# Editing a minibinder against a metal-sulfur cluster assembly factor

The target was a metal-sulfur cluster assembly factor from Actinomycetota, possibly a single domain of the protein.

Target sequence: MSEHRLDEPVYDALRQIIDPCSAASASPMNLVEMGLIDKVNYSADDSRVDVFLRLTSPQCLMIAYMTKAARRLISEIPGVQQVEVHADSGLDWAPSMIHEEAKHRRRLQLEVLAASHSTSSESCTAHPDLATTS

Starting binder, 92 residues: SPISDMEFHIIQHITVFLAMSYKYGASKDEIRAFIYWLKKKGADPEIVRIMKKFLREGDAEGAMEDFIDWVKRNFGFLEEYVKNAMRYVLNN

Backbone model:
């Protein structure tokens, strides 16, 4: 029973990869907490890891990035010689699949931002400042 | 909560799709597929109209401006984040 626990190192590697759609937002999420990992399979006989992704949309614009990052990081795990990344149709993911801690983190950030925006729009400072285009 | 999870998800995808379309171009088939997805997810009809205009005219920059205006009117607290996210994609 010596080969059964590559799941934790694989998931640790996947947690290092930021979902590209979230990367430019105020609340980036890694692939695991975003709910993009359907399952991970390890074959000891082939020294092979298969990662099954659940995509957030059919628009596979970032699959190449995620595939490349996953192959690189998972290949560094001792006992792994091959990595294959599989993607679904992008129709099954829903926001409820985001891990609760990540949803909570995003909600707090958005609430702070909304509160700051309301305060800024109520605060009017009429200065004779001639702002230039930039 | 100032925005639902699905509303924010849709805004993130439009932001990335438009910036990528501006940077690399998008085929009419890609724009049609994205419009189908928006409708399926219940996007605001004005967003669908913006994207249909993009499909007809091929003007990604104009579509980005229209979308930013929509964000300003409907989710003003997200305007700067959308602009920054587009800038991030464009500068990558």
């Amino acid at each position: 029973m010596s080969e059964h626990r590559l799941d934790e190192p694989v998931y640790d590697a996947l947690r290092q990869i930021i979902d590209p759609c979230s990367a430019a937002s105020a609340s980036p999420m890694n692939l695991v907490e975003m709910g993009l990992i359907d399952k991970v399979n390890y074959s000891a006989d082939d020294s092979r890891v298969d990662v099954f992704l659940r995509l957030t949309s059919p628009q596979c614009l970032m699959i190449a990035y995620m595939t490349k990052a996953a192959r690189r990081l998972i290949s560094e795990i001792p006992g792994v010689q091959q990595v294959e990344v599989h993607a679904d149709s992008g129709l099954d993911w829903a926001p409820s699949m985001i891990h609760e801690e990540a949803k909570h983190r995003r909600r707090l950030q958005l609430e702070v931002l909304a509160a700051s925006h309301s305060t800024s729009s109520e605060s009017c400072t009429a200065h004779p400042d001639l702002a230039t285009t930039s | 909560s100032p925005i639902s999870d699905m509303e924010f998800h849709i805004i993130q995808h439009i932001t990335v799709f438009l910036a990528m379309s501006y940077k690399y171009g998008a085929s009419k088939d890609e724009i049609r597929a994205f419009i189908y997805w928006l409708k399926k997810k219940g996007a605001d009809p004005e967003i669908v109209r913006i994207m249909k205009k993009f499909l007809r005219e091929g003007d990604a920059e104009g579509a980005m401006e229209d979308f930013i205006d929509w964000v300003k009117r409907n989710f003003g607290f997200l305007e700067e984040y959308v602009k920054n996210a587009m800038r991030y994609v464009l500068n990558n």

The site spanned the target segments P20–S25, T56–M62 and G90–P95, along with a helical face from K103 to H117. All structures and binding effects described here were computed, and none was measured. Each variant was made from the reference, the best design up to that point, and compared with it.

## 1. S1P

Predicted binding of the S1P variant was on par with the reference. The binder's N-terminal serine had only grazed target R107 and E111. Proline made no steady contact, and binder P2 lost its packing on target L110, suggesting that this tip contributed little. S1 was kept.

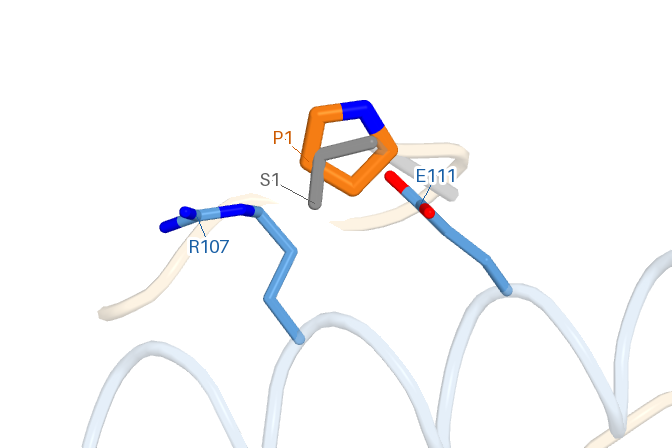
S1P with target R107 and E111; in the close-ups, the old side chain is gray, the new one orange and the target's residues blue. These views use one predicted model apiece and draw its polar contacts as dashes; the text counts only contacts that most of the models share.

## 2. D5E

The modelled interface after D5E was plausibly as stable as before. In helix 1, aspartate had packed on target P95 and formed a salt bridge with R106. The longer glutamate kept P95, reached K103 and paired with R107 instead, apparently an even trade. Binder K41 also gained a hydrogen bond to the target W93 backbone. D5 stayed.

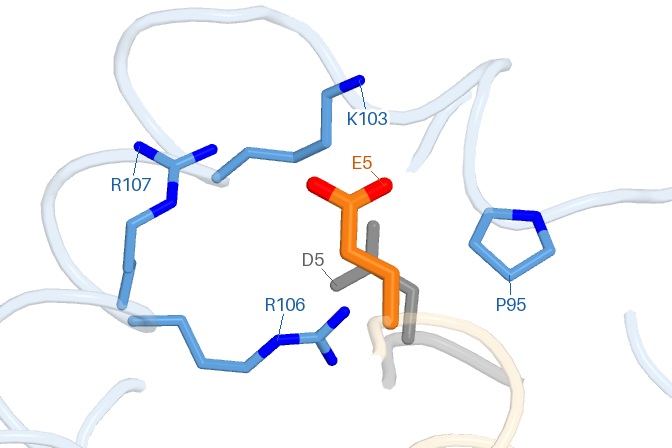
D5E with target P95, K103, R106 and R107.

## 3. H9F

The H9F variant showed essentially unchanged predicted binding. This helix 1 histidine had packed on target T56 and W93 and hydrogen-bonded to the T56 backbone. Phenylalanine lost that bond but extended the packing to P95, while binder W37 and K41 gained bonds to the target backbone. These changes may have balanced out, and H9 was kept.

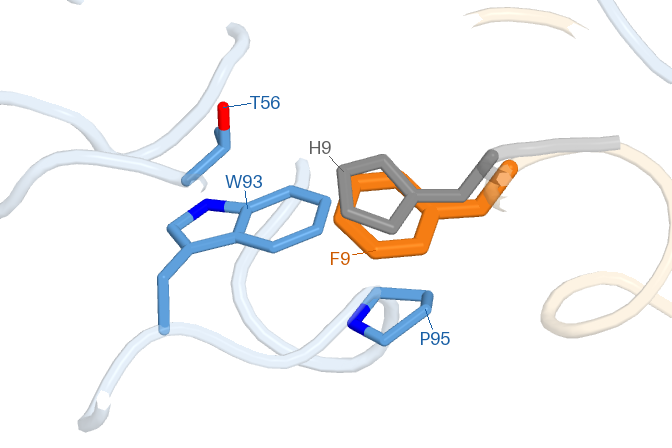
H9F with target T56, W93 and P95.

## 4. Y88S

Relative to the reference, the binder carrying Y88S showed no appreciable change in computed affinity. The helix 5 tyrosine had only brushed target A23 and A24, and serine still brushed A24. The ring probably had little packing to lose. The edit was not adopted.

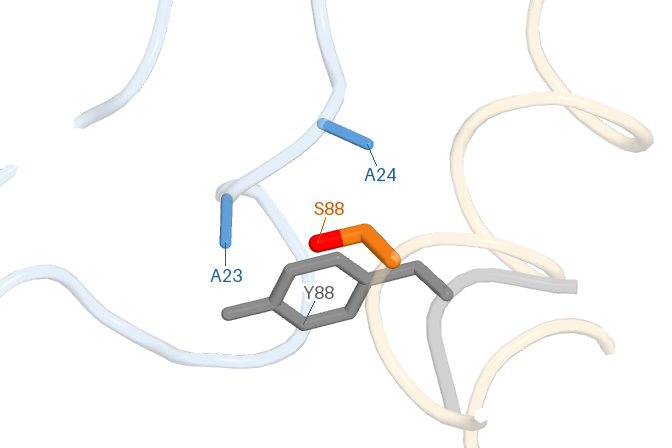
Y88S with target A23 and A24.

## 5. V16F

Carrying V16F, the binder was improved in predicted binding. From helix 1, valine had scarcely reached target C21 and M62, whereas phenylalanine packed against both and against P20. The larger ring likely filled space beside these largely nonpolar residues. Elsewhere, binder H13 gained packing on target C21, as did binder Y24 on target L61. This variant became the reference.

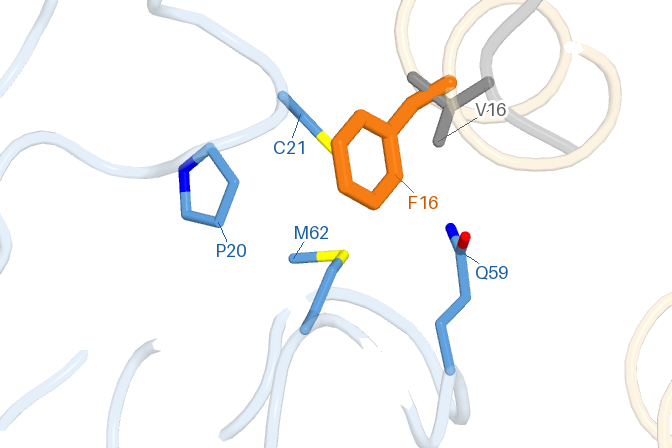
V16F with target P20, C21, Q59 and M62.

## 6. L78A

Predicted affinity was reduced after L78A. The helix 5 leucine had lightly touched target L110 and L113, and alanine made no steady contact. Such marginal contacts hardly explained the drop, especially as binder I3 and H13 gained interactions. Leucine may also have supported the binder's own helix packing. L78 was retained.

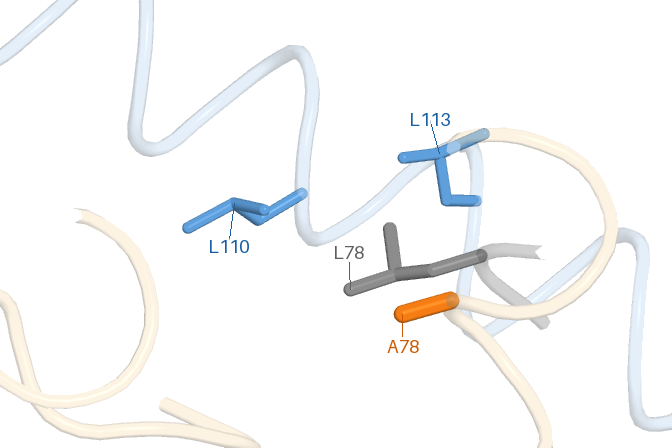
L78A with target L110 and L113.

## 7. V89Y

The V89Y variant was predicted to bind more strongly than the reference. Valine, late in helix 5, had made no steady target contact. Tyrosine packed on target A24 and hydrogen-bonded to the backbone of P20 and C21, so its longer reach plausibly extended the interface.

Binder Q12 lost its packing on target C21. Binder I3 gained packing on target L110, and binder H13 gained hydrogen bonds to target S57 and Q59, but these gains had also appeared with L78A and were unlikely to be the whole explanation. V89Y joined V16F in the reference.

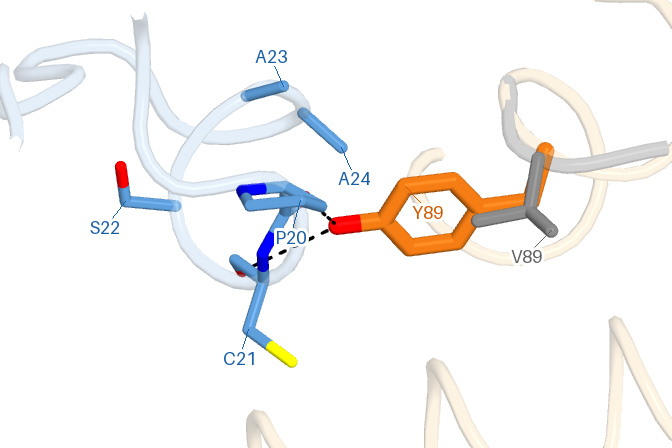
V89Y with target P20, C21, S22, A23 and A24.

## 8. F8S

The modelled interface after F8S was plausibly less stable. This helix 1 phenylalanine had packed on target R106 and L110. Serine hydrogen-bonded to R106 through both side chain and backbone but gave up the packing. Exposed hydrogen bonds compete with water, and these apparently could not replace the ring. F8 stayed.

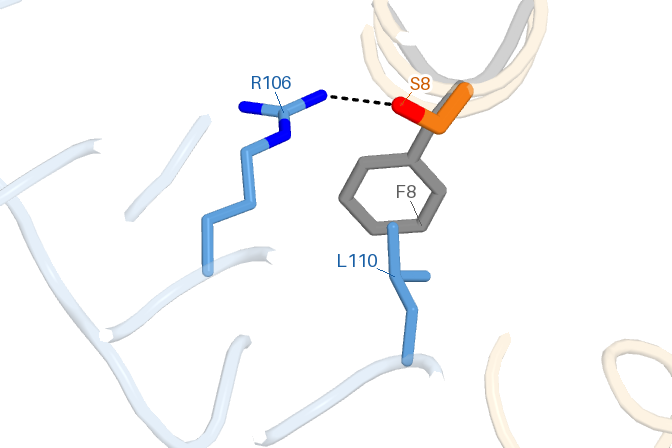
F8S with target R106 and L110.

## 9. F8L

The F8L variant showed poorer predicted binding. Leucine packed on target R106 and L110 just as phenylalanine had, so the contacts alone did not explain the loss. Together with F8S, the result suggested a preference for a broad aromatic face, which can lie against both arginine and leucine. The edit was dropped.

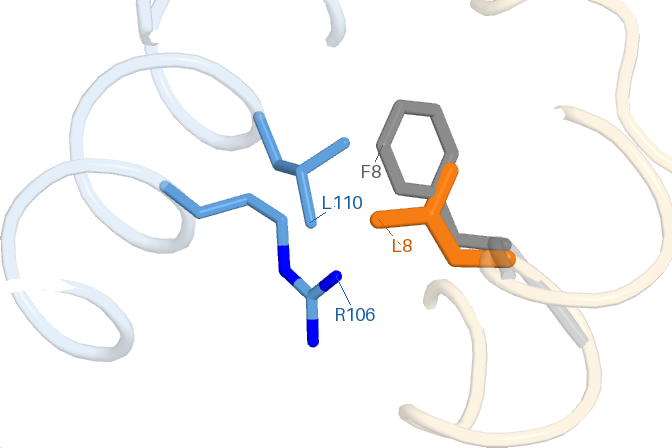
F8L with target R106 and L110.

## 10. Y24F

Compared with the reference, the binder carrying Y24F showed about the same computed affinity. Both rings packed on target L61 from helix 1, so the hydroxyl appeared dispensable. Binder Y24 was kept.

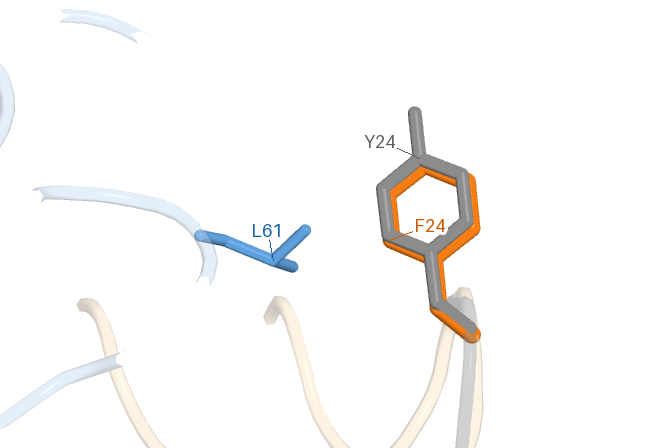
Y24F with target L61.

## 11. F8Y

Carrying F8Y, the binder was essentially unchanged in predicted binding. Tyrosine preserved the packing on target R106 and L110, although binder I3 and K40 lost contact with target L110 and L91, respectively. This tolerance supported the inference that position 8 suited an aromatic ring. F8 remained.

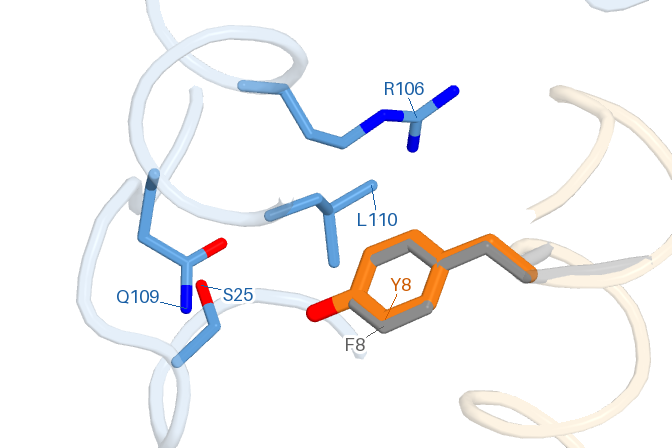
F8Y with target S25, R106, Q109 and L110.

## 12. A33M

Predicted affinity stayed about level after A33M. In helix 2, alanine had only grazed target P58, while methionine packed on it. The added contact may have been too small to offset restraining a flexible side chain. A33 was retained.

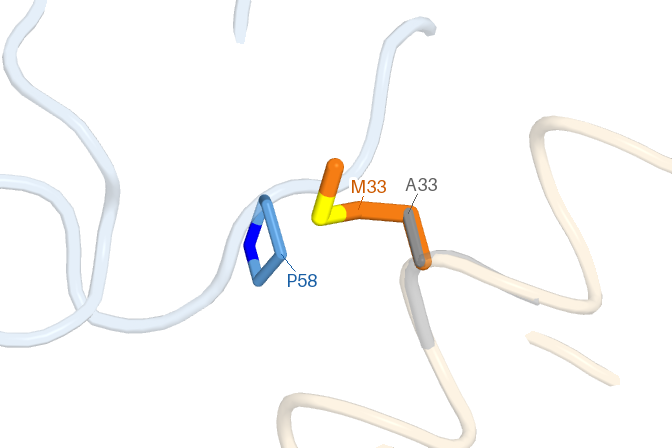
A33M with target P58.

## 13. Y89F

Computed binding of the Y89F variant was comparable to the reference. Without the hydroxyl, the hydrogen bonds to the target P20 and C21 backbone disappeared, but phenylalanine packed on target C21 and A24. The earlier gain over valine therefore probably owed more to the ring than to those bonds. Y89 stayed.

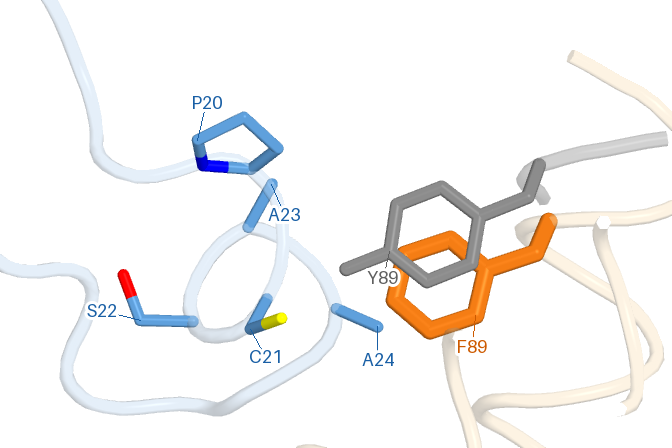
Y89F with target P20, C21, S22, A23 and A24.

## 14. E80K

After E80K, the modelled interface was plausibly about as stable as the reference's. Neither glutamate nor lysine made steady target contact from this helix 5 position, which likely explained why reversing the charge mattered so little. Binder D5 gained a salt bridge with target R107 without evident benefit. E80 was kept.

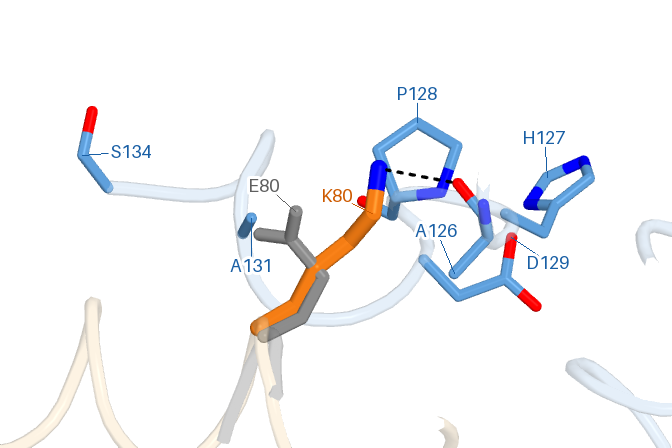
E80K with target A126, H127, P128, D129, A131 and S134.

## 15. E80D

The E80D variant showed no real shift in predicted binding. Like glutamate, the shorter aspartate had no steady target contact, again suggesting that position 80 lay outside the working interface. The edit was not adopted.

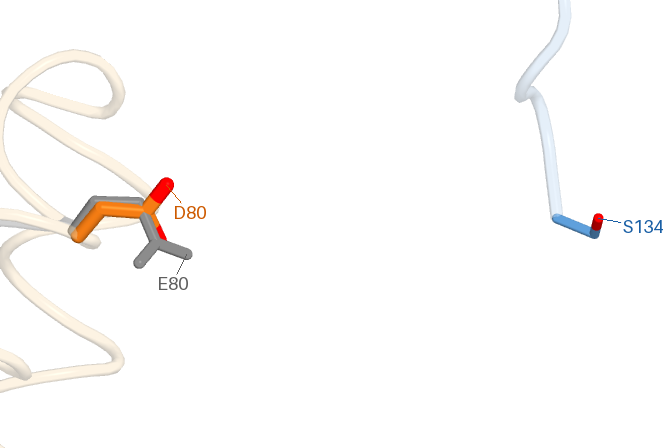
E80D with target S134.

## 16. H13E

Against the reference, the binder carrying H13E showed a gain in predicted affinity. From helix 1, histidine had packed on target C21, T56, S57 and M62 and hydrogen-bonded to T56, S57 and Q59. Glutamate kept those hydrogen-bond partners, including a bond from its own backbone to Q59, but packed only on C21. Binder H9 also lost its bond to the target T56 backbone.

The contacts alone did not account for the gain. Possibly the carboxylate accepted stronger hydrogen bonds from the target's hydroxyl and amide groups than the imidazole had. H13E entered the reference.

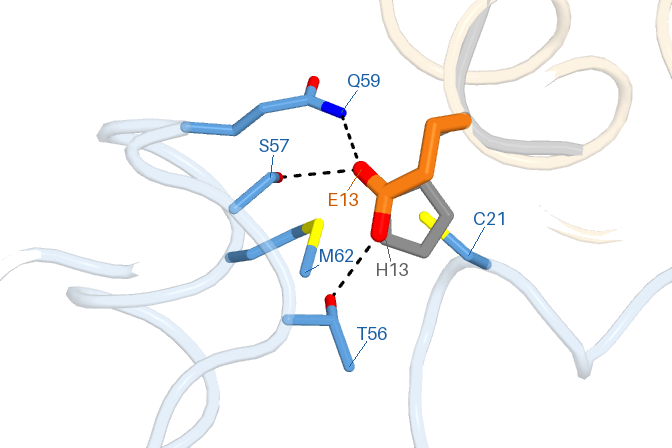
H13E with target C21, T56, S57, Q59 and M62.

## 17. D5N

Carrying D5N, the binder was roughly level with the reference in predicted binding. Neutral asparagine kept the packing on target P95 but lost the salt bridge with R106, while binder Q12 gained a hydrogen bond to that arginine. The salt bridge seemed either minor or replaceable. D5 remained.

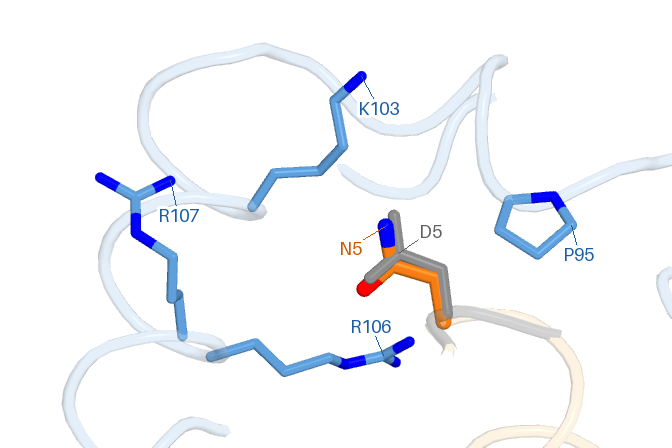
D5N with target P95, K103, R106 and R107.

## The final design

The best design carried H13E, V16F and V89Y. It was predicted to bind far better than the starting binder, and its interface was modelled with confidence.

Final sequence: SPISDMEFHIIQEITFFLAMSYKYGASKDEIRAFIYWLKKKGADPEIVRIMKKFLREGDAEGAMEDFIDWVKRNFGFLEEYVKNAMRYYLNN

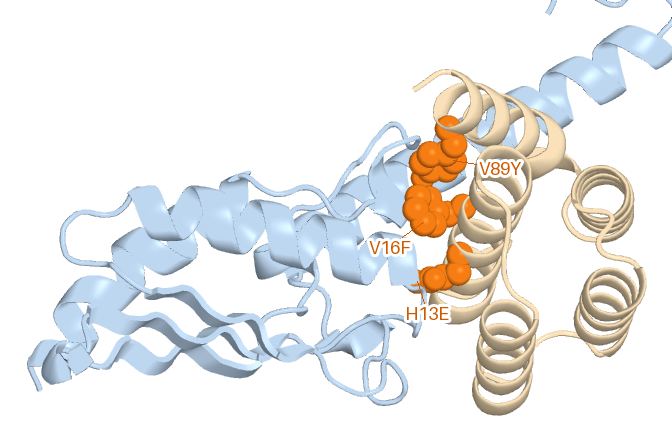
The final complex, with the target pale blue, the binder pale orange and the side chains that differ from the start as orange spheres.

## What this target wants from a binder

The predictions favored aromatic side chains around target P20–A24: phenylalanine at binder position 16, against target P20, C21, Q59 and M62, and tyrosine or phenylalanine at 89, against target A24. They favored glutamate over histidine at binder position 13, facing target T56, S57 and Q59, and phenylalanine or tyrosine at 8, over target R106 and L110.

Binder W37 and K41 also bonded to the target backbone, and binder F77 packed on target L113, A114 and H117, though none of these was varied. The substitutions tried at binder positions 1, 5, 9, 24, 33, 80 and 88 made little predicted difference.

The predictions argued against serine or leucine at position 8, alanine at 78, and a return to valine at 16 or 89. An extra hydrogen bond or packing contact did not by itself signal better predicted binding.